# Nanobody design against an actinomycete isochorismatase

The target is an isochorismatase from Actinomycetes, and the sequence used may be a single domain of it.

Target sequence: MSVKEELRTTVAGIVGADPASVADDDNLVVLGLGSLEMMRLVTKWRRAGLKVEFRDLAAAPTIAAWSERLEEARA

Starting nanobody (VHH): EVQLVESGGGLVQAGGSLRLSCAASGFTSSDYSMTWYRQAPGKEREWVAAINGNGILNYADSVKGRFTISRDNSKNTVYLQMNSLKPEDTAVYYCNVAIFDDDDNLGYYWGQGTQVTVSS

A model of the two together, with the target as the first chain:
């Protein structure tokens, strides 16, 4: 499963949406992803060794932007 | 311990109705998005409907107008009312929730499923 598909499934599960309906450029905050959930995801990823920052994710809350950062952090 | 238990499935004629229940324990279901999925033999699991922590309802196009998701917080239970059932609704129906634990790990929890069979 790709980084984008993992993110899509994760966000959809949190906000109660069909994963197939979450577009890459949809604003995840508008879809219902709150700052608390966002911080918890950042913490989870940082514990897995990924170098991601809350401010960077909050500045561009989309599947596209987040997948790019997660791919860069895994490289 | 987080548990989800589905019930209410059965055999019904096309055009009939069933109400499924998803009884939750180990967490307060109204704080989370509760989701129904279904899976027919030989097919991929399909998202059906969800009710989120704010009470917003979402449905797959294939069930809109026929299925209604609802929640009874006093019983910690989510329901799926299925009307105008069709043979293509035949599947095992699963309830699902995604919950962050105290360590910010996201866990996905599934029930055992309940079989719905719609005869023509």
């Amino acid at each position: 499963m790709s980084v984008k598909e993992e993110l899509r499934t994760t966000v959809a599960g949190i906000v109660g949406a069909d994963p197939a309906s979450v577009a890459d450029d949809d604003n995840l905050v508008v879809l219902g992803l709150g700052s608390l959930e966002m911080m918890r995801l950042v913490t989870k990823w940082r514990r897995a060794g990924l170098k991601v920052e809350f401010r960077d994710l909050a500045a561009a809350p989309t599947i596209a932007a987040w997948s790019e950062r997660l791919e860069e952090a895994r490289a | 311990e987080v548990q989800l238990v589905e019930s209410g499935g059965g055999l019904v004629q096309a055009g009939g109705s069933l109400r499924l229940s998803c009884a939750a324990s180990g967490f307060t279901s109204s704080d989370y998005s509760m989701t129904w999925y279904r899976q027919a033999p030989g097919k991929e699991r399909e998202w059906v409907a969800a009710i989120n922590g704010n009470g917003i309802l979402n449905y797959a196009d294939s069930v809109k107008g026929r299925f209604t998701i609802s929640r009874d917080n006093s019983k910690n239970t989510v329901y799926l009312q299925m009307n105008s059932l069709k043979p293509e609704d035949t599947a095992v129906y699963y309830c699902n929730v995604a919950i962050f634990d105290d360590d910010d790990n996201l866990g996905y929890y599934w029930g055992q499923g309940t079989q719905v069979t719609v005869s023509s």

Numbering runs sequentially along each chain and follows no antibody scheme. The site on the target comprises a helical stretch from Thr9 to Val15, the adjoining Gly16–Asp18 loop, Leu31 and Gly32, and a helical face from Glu37 to Arg47 that carries several basic side chains.

In the starting binder, Ser33, Trp47, Ala50 and Asn58 gather around the target's Gly16 loop, while CDR3 meets the helices. All structures and binding effects described here are model predictions, and none is an experimental finding.

## CDR3 beside the target helices

With p.Asp102Tyr, the binder is predicted to perform like the starting design. Asp102 in CDR3 has no stable target contact, and tyrosine only grazes target Arg47, so the ring appears to find little to rest on. The change is not kept.

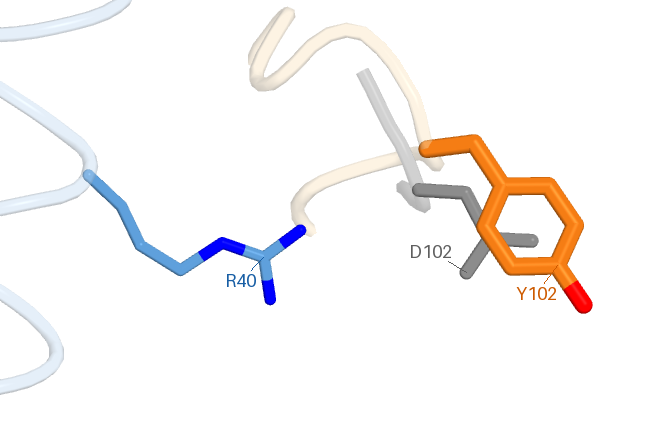
The p.Asp102Tyr change is shown with target Arg40, with the old side chain gray, the new one orange and the target blue. Dashes in these pictures mark polar contacts in a single prediction; the text goes by what most predictions agree on, which may be fewer bonds.

The p.Tyr108Arg change probably makes no difference to predicted binding. Either side chain only brushes target Thr9 and Thr10, and the mutant tolerates losing the packing of binder Phe100 against target Glu37. The starting design stands.

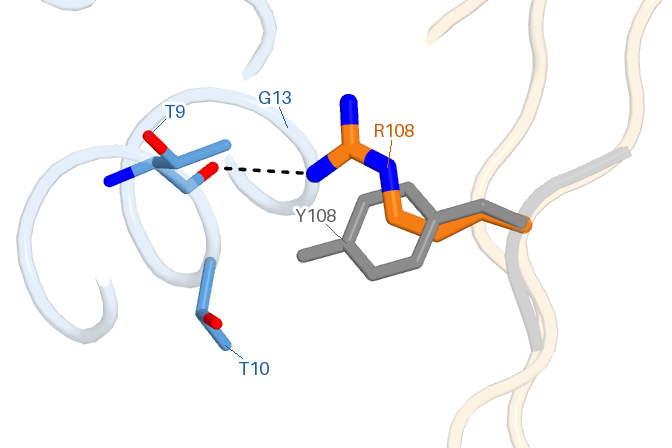
The p.Tyr108Arg change is shown with target Thr9, Thr10 and Gly13.

## CDR1 and CDR2 at the target's Gly16 loop

The p.Asn58Arg mutant looks like a large improvement in the predictions. Asn58 in CDR2 hydrogen-bonds to the backbone of target Gly16. Arginine keeps that bond, adds others to the backbones of target Val15 and Leu31, and lies against Ala17. Elsewhere, binder Ala98 gains packing against target Gly13.

Arginine is long and ends in a group rich in hydrogen-bond donors, which plausibly lets it bridge backbone carbonyls from separate stretches of the target. This mutant becomes the best design so far.

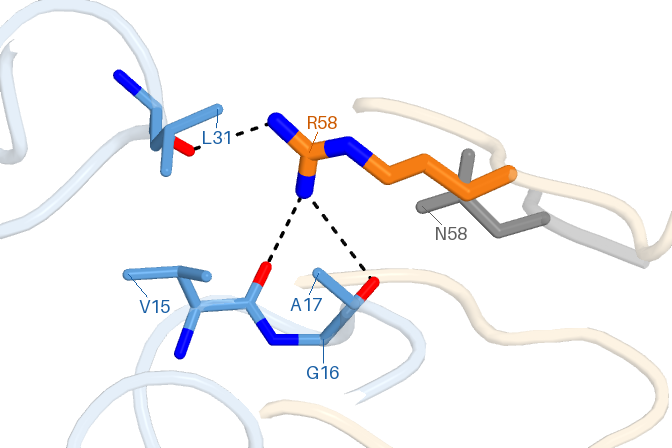
The p.Asn58Arg change is shown with target Val15, Gly16, Ala17 and Leu31.

For p.Ala50Glu, we'd expect much weaker binding than for the best design so far. Ala50 in CDR2 sits against target Gly16, whereas the mutant cannot be placed reliably on the target. Glycine allows a close approach, which may leave no room for a long, charged side chain. Ala50 stays.

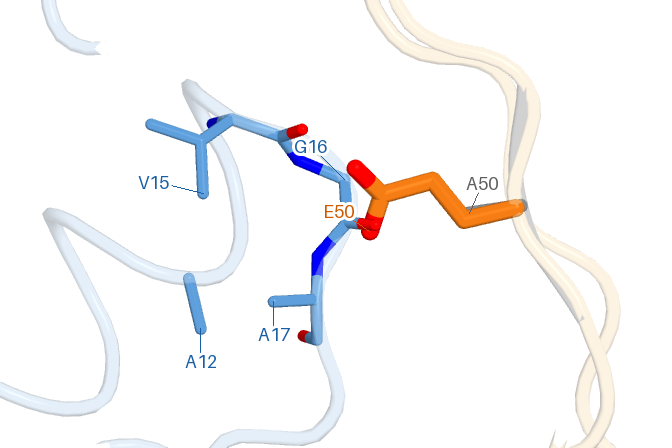
The p.Ala50Glu mutant is laid onto the earlier design's pose, with target Ala12, Val15, Gly16 and Ala17.

The p.Ser33Lys mutant shows a large loss in predicted affinity. Ser33 in CDR1 hydrogen-bonds to the backbones of target Ile14 and Gly16, and with lysine no trustworthy complex emerges. Crowding this close to the target's main chain is a likely cause, and the change is dropped.

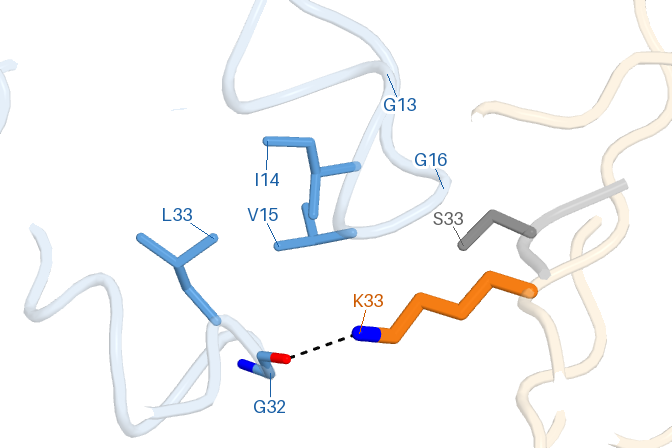
The p.Ser33Lys change is shown with target Gly13 to Gly16, Gly32 and Leu33.

Prediction places p.Arg58Ile far below the best design so far. Isoleucine only skims target Val15 and Gly16, giving up arginine's backbone hydrogen bonds and its packing against Ala17. Binder Ser33 and Trp47 rearrange their contacts, and binder Asn52 loses its bond to target Val15. A shorter side chain without donors seems unable to span this patch, so Arg58 stays.

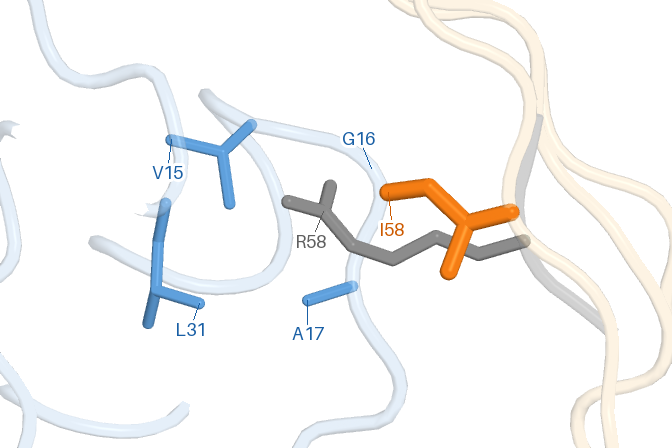
The p.Arg58Ile change is shown with target Val15, Gly16, Ala17 and Leu31.

## The helical surfaces and the CDR2 rim

With p.Ala98Tyr, the binder is predicted to match the best design so far. Ala98 in CDR3 contacts target Gly13, and tyrosine extends this to Thr10 and Ile14. However, binder Leu106 trades target Thr10 for Lys44, binder Asn52 loses its bond to target Val15, and binder Asp104 loses a salt bridge with target Arg47. The gains and losses may cancel, and Ala98 is retained.

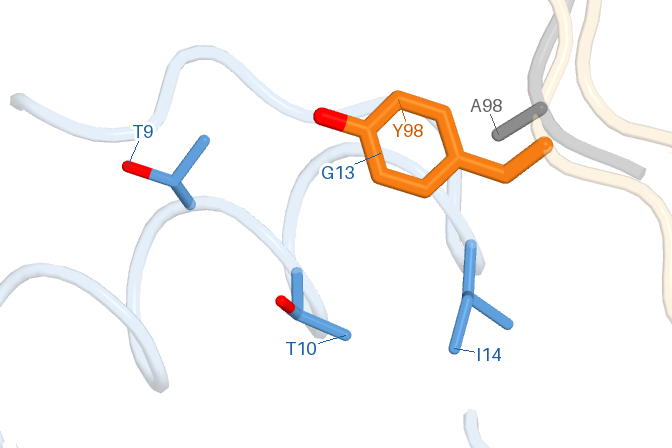
The p.Ala98Tyr change is shown with target Thr9, Thr10, Gly13 and Ile14.

The p.Phe100Tyr change is expected to impair binding severely. Phe100 in CDR3 nestles among target Ile14, Glu37, Arg40 and Leu41, but tyrosine keeps only Arg40. Binder Asp101 also loses its backbone hydrogen bond to target Arg40, and binder Asp104 its packing against Arg40 and Thr43. The added hydroxyl probably fits poorly in a snug, largely nonpolar pocket. Phe100 stays.

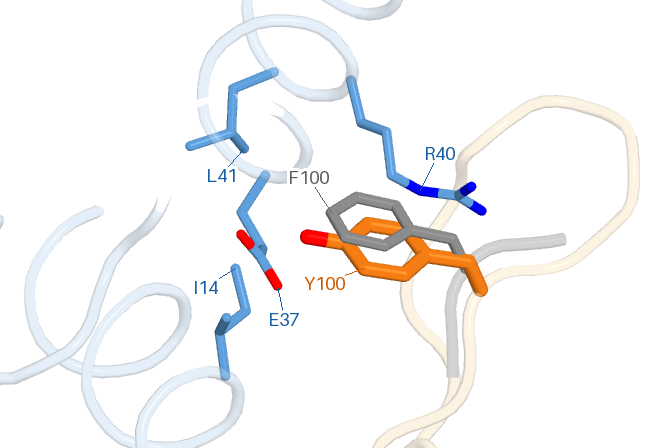
The p.Phe100Tyr change is shown with target Ile14, Glu37, Arg40 and Leu41.

The p.Asp104Ser mutant looks like a wash in the predictions. Asp104 in CDR3 lies against target Arg40, Thr43 and Lys44 and forms salt bridges with Arg40 and Arg47. Serine keeps only the packing against Arg40 and Thr43. Binder Asp103 picks up a salt bridge with target Arg47, so a neighbouring acid may compensate. The change is not kept.

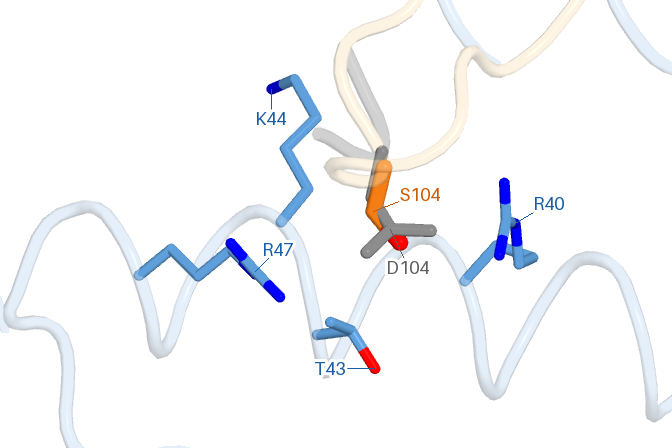
The p.Asp104Ser change is shown with target Arg40, Thr43, Lys44 and Arg47.

For p.Asn54Ser, we'd expect binding on par with the best design so far. Asn54 in CDR2 has only a glancing contact with target Gly32, and serine has no lasting contact, so there seems little to lose. Asn54 remains.

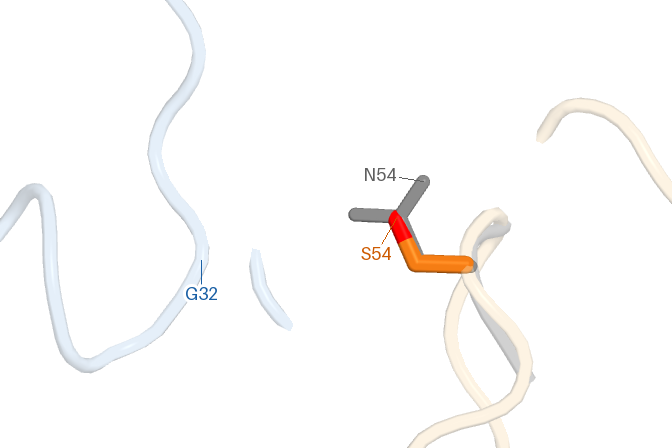
The p.Asn54Ser change is shown with target Gly32.

The double mutant p.Asp102Pro with p.Asp104Pro shows a large loss in predicted affinity. Position 102 still grazes target Arg47, but Pro104 loses all of aspartate's packing and salt bridges. The backbone bonds from binder Asp101 and Asp103 to target Arg40 and Arg47 also disappear. Binder Leu106 leaves target Thr10, while binder Tyr108 settles against Thr9 and Thr10. Proline restricts the backbone and may distort CDR3, though neither change is tested alone. Both are dropped.

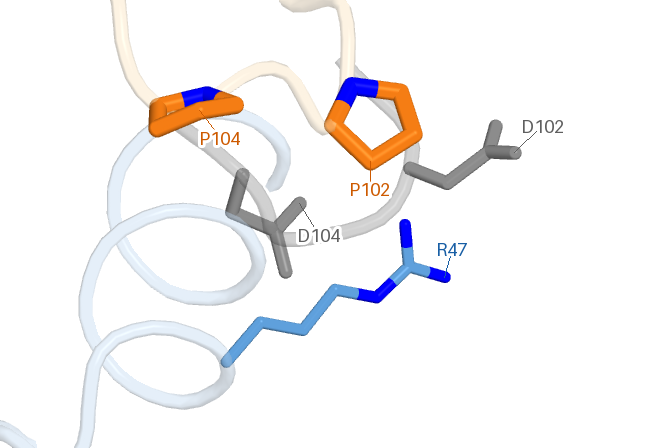
The p.Asp102Pro and p.Asp104Pro changes are shown with target Arg47, with the old binder laid onto the new pose.

Prediction puts p.Phe100Ile far below the best design so far. Isoleucine still contacts target Ile14, Arg40 and Leu41 and adds a backbone bond to Arg40, but it misses Glu37. Target Arg40 gains a salt bridge with binder Asp102 while losing its contacts with binder Asp101 and Asp104. Nonpolar character alone appears insufficient, and phenylalanine's shape may help position the loop. Phe100 is retained.

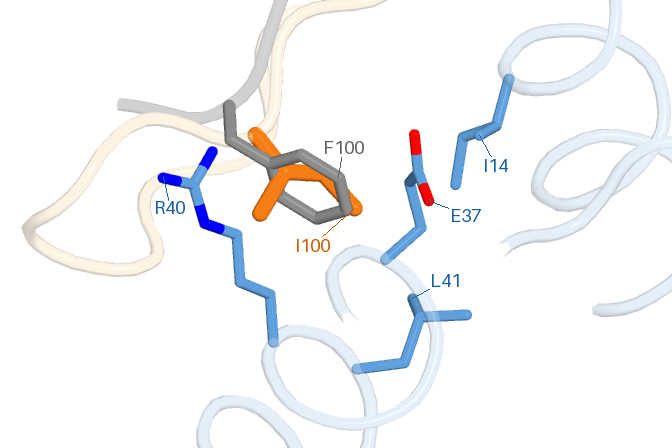
The p.Phe100Ile change is shown with target Ile14, Glu37, Arg40 and Leu41.

## Across the Gly16 loop and the basic face

With p.Ser33Ala and p.Leu57Ile together, the binder is predicted to outperform the best design so far. Ala33 gives up serine's hydrogen bonds for light contact with target Gly13 through Gly16. Position 57 in CDR2 has no stable target contact before or after, and binder Asn52 gains packing against target Val15. These contacts do not clearly explain the gain, and neither change can take the credit alone. Both are carried forward alongside Arg58.

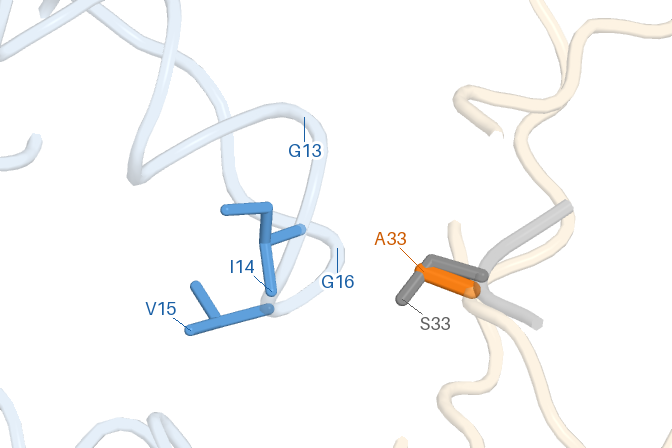
The p.Ser33Ala change is shown with target Gly13, Ile14, Val15 and Gly16.

The p.Asp103Asn change probably leaves predicted binding as it is. Both residues bond to target Arg47 through their own backbone, which would explain why the side-chain charge matters little. Asp103 stays.

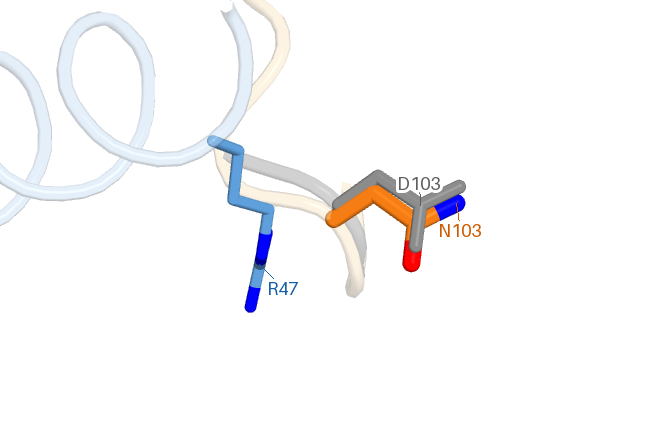
The p.Asp103Asn change is shown with target Arg47.

Pairing p.Asp103Asn with p.Asn105Asp looks neutral in the predictions. Position 103 keeps its backbone bond to target Arg47, and position 105 only brushes target Lys44 either way. The relocated charge forms no new salt bridge, and neither change is kept.

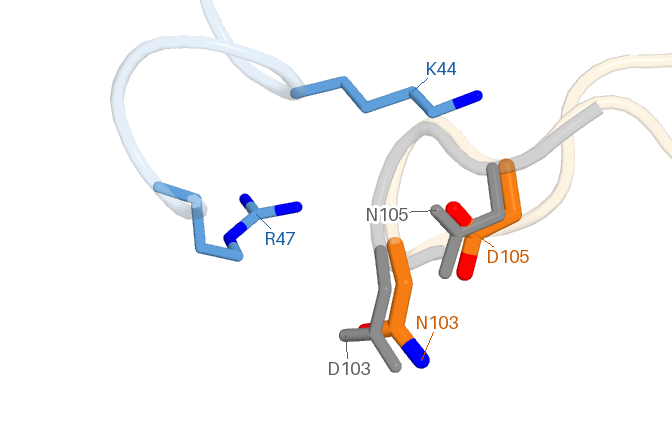
The p.Asp103Asn and p.Asn105Asp changes are shown with target Lys44 and Arg47.

For p.Arg58Tyr with p.Asp104Tyr, we'd expect weaker binding than for the best design so far. Tyr58 rests against target Gly16 and Ala17 but keeps only the backbone bond to Leu31. Tyr104 covers target Arg40, Thr43, Lys44 and Arg47 without salt bridges, and among other shifts binder Asp101 loses its bond to Arg40. Ring packing seems not to replace the polar contacts, though either change could be responsible. Both are dropped.

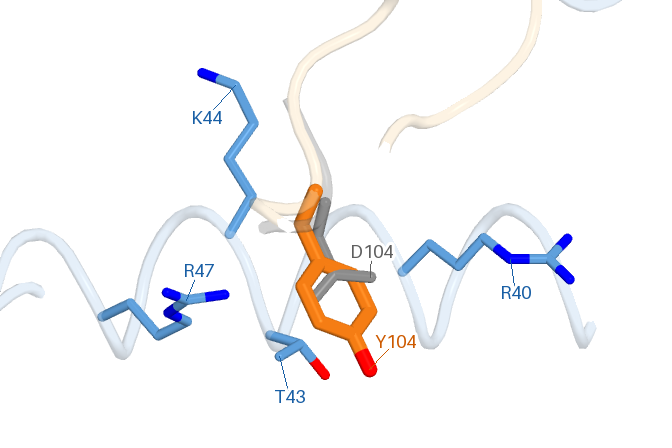
The p.Asp104Tyr change is shown with target Arg40, Thr43, Lys44 and Arg47.

The p.Ala50His mutant shows a large drop in computed affinity. Where alanine fits against target Gly16, histidine yields no reliable binding arrangement. Glutamate and histidine differ in chemistry yet fare alike, which points to size as the problem. Ala50 stays.

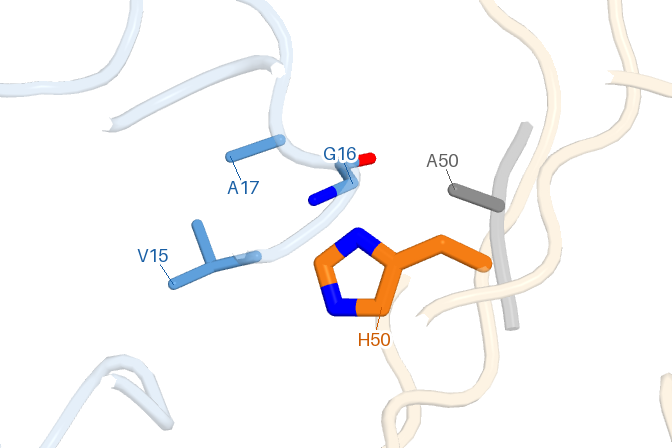
The p.Ala50His change is shown with target Val15, Gly16 and Ala17.

Prediction places p.Thr35Leu with p.Asp104Asn far below the best design so far. Leu35 in CDR1 presses against target Gly16, which threonine only grazes. Asn104 keeps aspartate's packing but replaces its salt bridges with a hydrogen bond to target Arg40. Binder Trp47 and Asp101 lose their bonds to target Ala17 and Arg40, respectively. Since serine is tolerated at 104, crowding by leucine is a reasonable suspect, but no mutant isolates it. Neither change is kept.

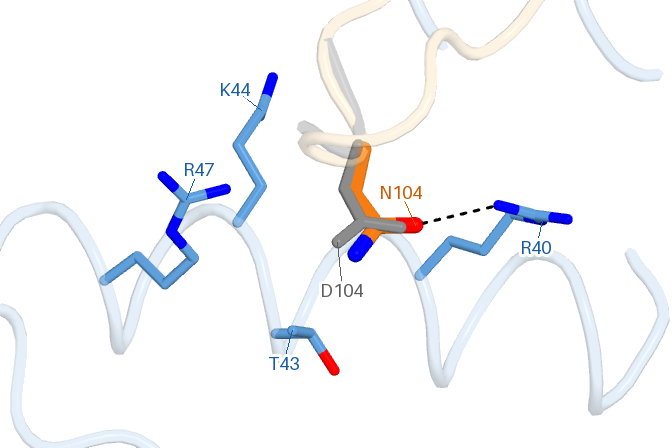
The p.Asp104Asn change is shown with target Arg40, Thr43, Lys44 and Arg47.

## The interface as a whole

The best design overall carries p.Ser33Ala, p.Leu57Ile and p.Asn58Arg. It is predicted to bind far better than the starting design, and its interface is modelled with confidence.

Final sequence: EVQLVESGGGLVQAGGSLRLSCAASGFTSSDYAMTWYRQAPGKEREWVAAINGNGIIRYADSVKGRFTISRDNSKNTVYLQMNSLKPEDTAVYYCNVAIFDDDDNLGYYWGQGTQVTVSS

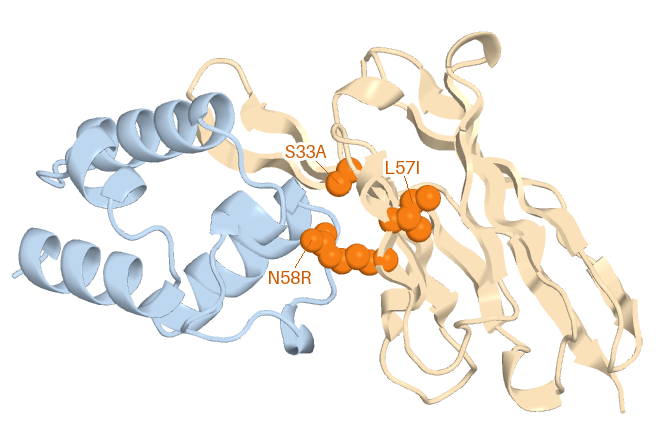
The final complex is shown with the target pale blue, the binder pale orange and the side chains that differ from the start as orange spheres.

At the target's Gly16 loop, the predictions favor hydrogen bonds to the target backbone and a close fit. Binder position 58 does best with arginine, a long donor that reaches target Val15, Gly16 and Leu31, while binder Trp47 and Asn52 add backbone bonds nearby. Binder positions 33 and 50 favor small side chains, with alanine at both in the best design.

At the helices, the predictions favor phenylalanine at binder position 100 and a CDR3 shape that lets the backbones of residues 101 and 103 bond to target Arg40 and Arg47. Every mutant seen to lose the bond from binder Asp101 fares worse, although each has other losses too. Binder Asp104 complements the basic face, but serine does about as well, and the single changes tried at binder positions 54, 98, 102, 103 and 108 offer no gain.

The predictions argue against adding bulk beside the target's Gly16 loop, replacing binder Arg58, exchanging binder Phe100 even for similar residues, and placing prolines together at binder positions 102 and 104.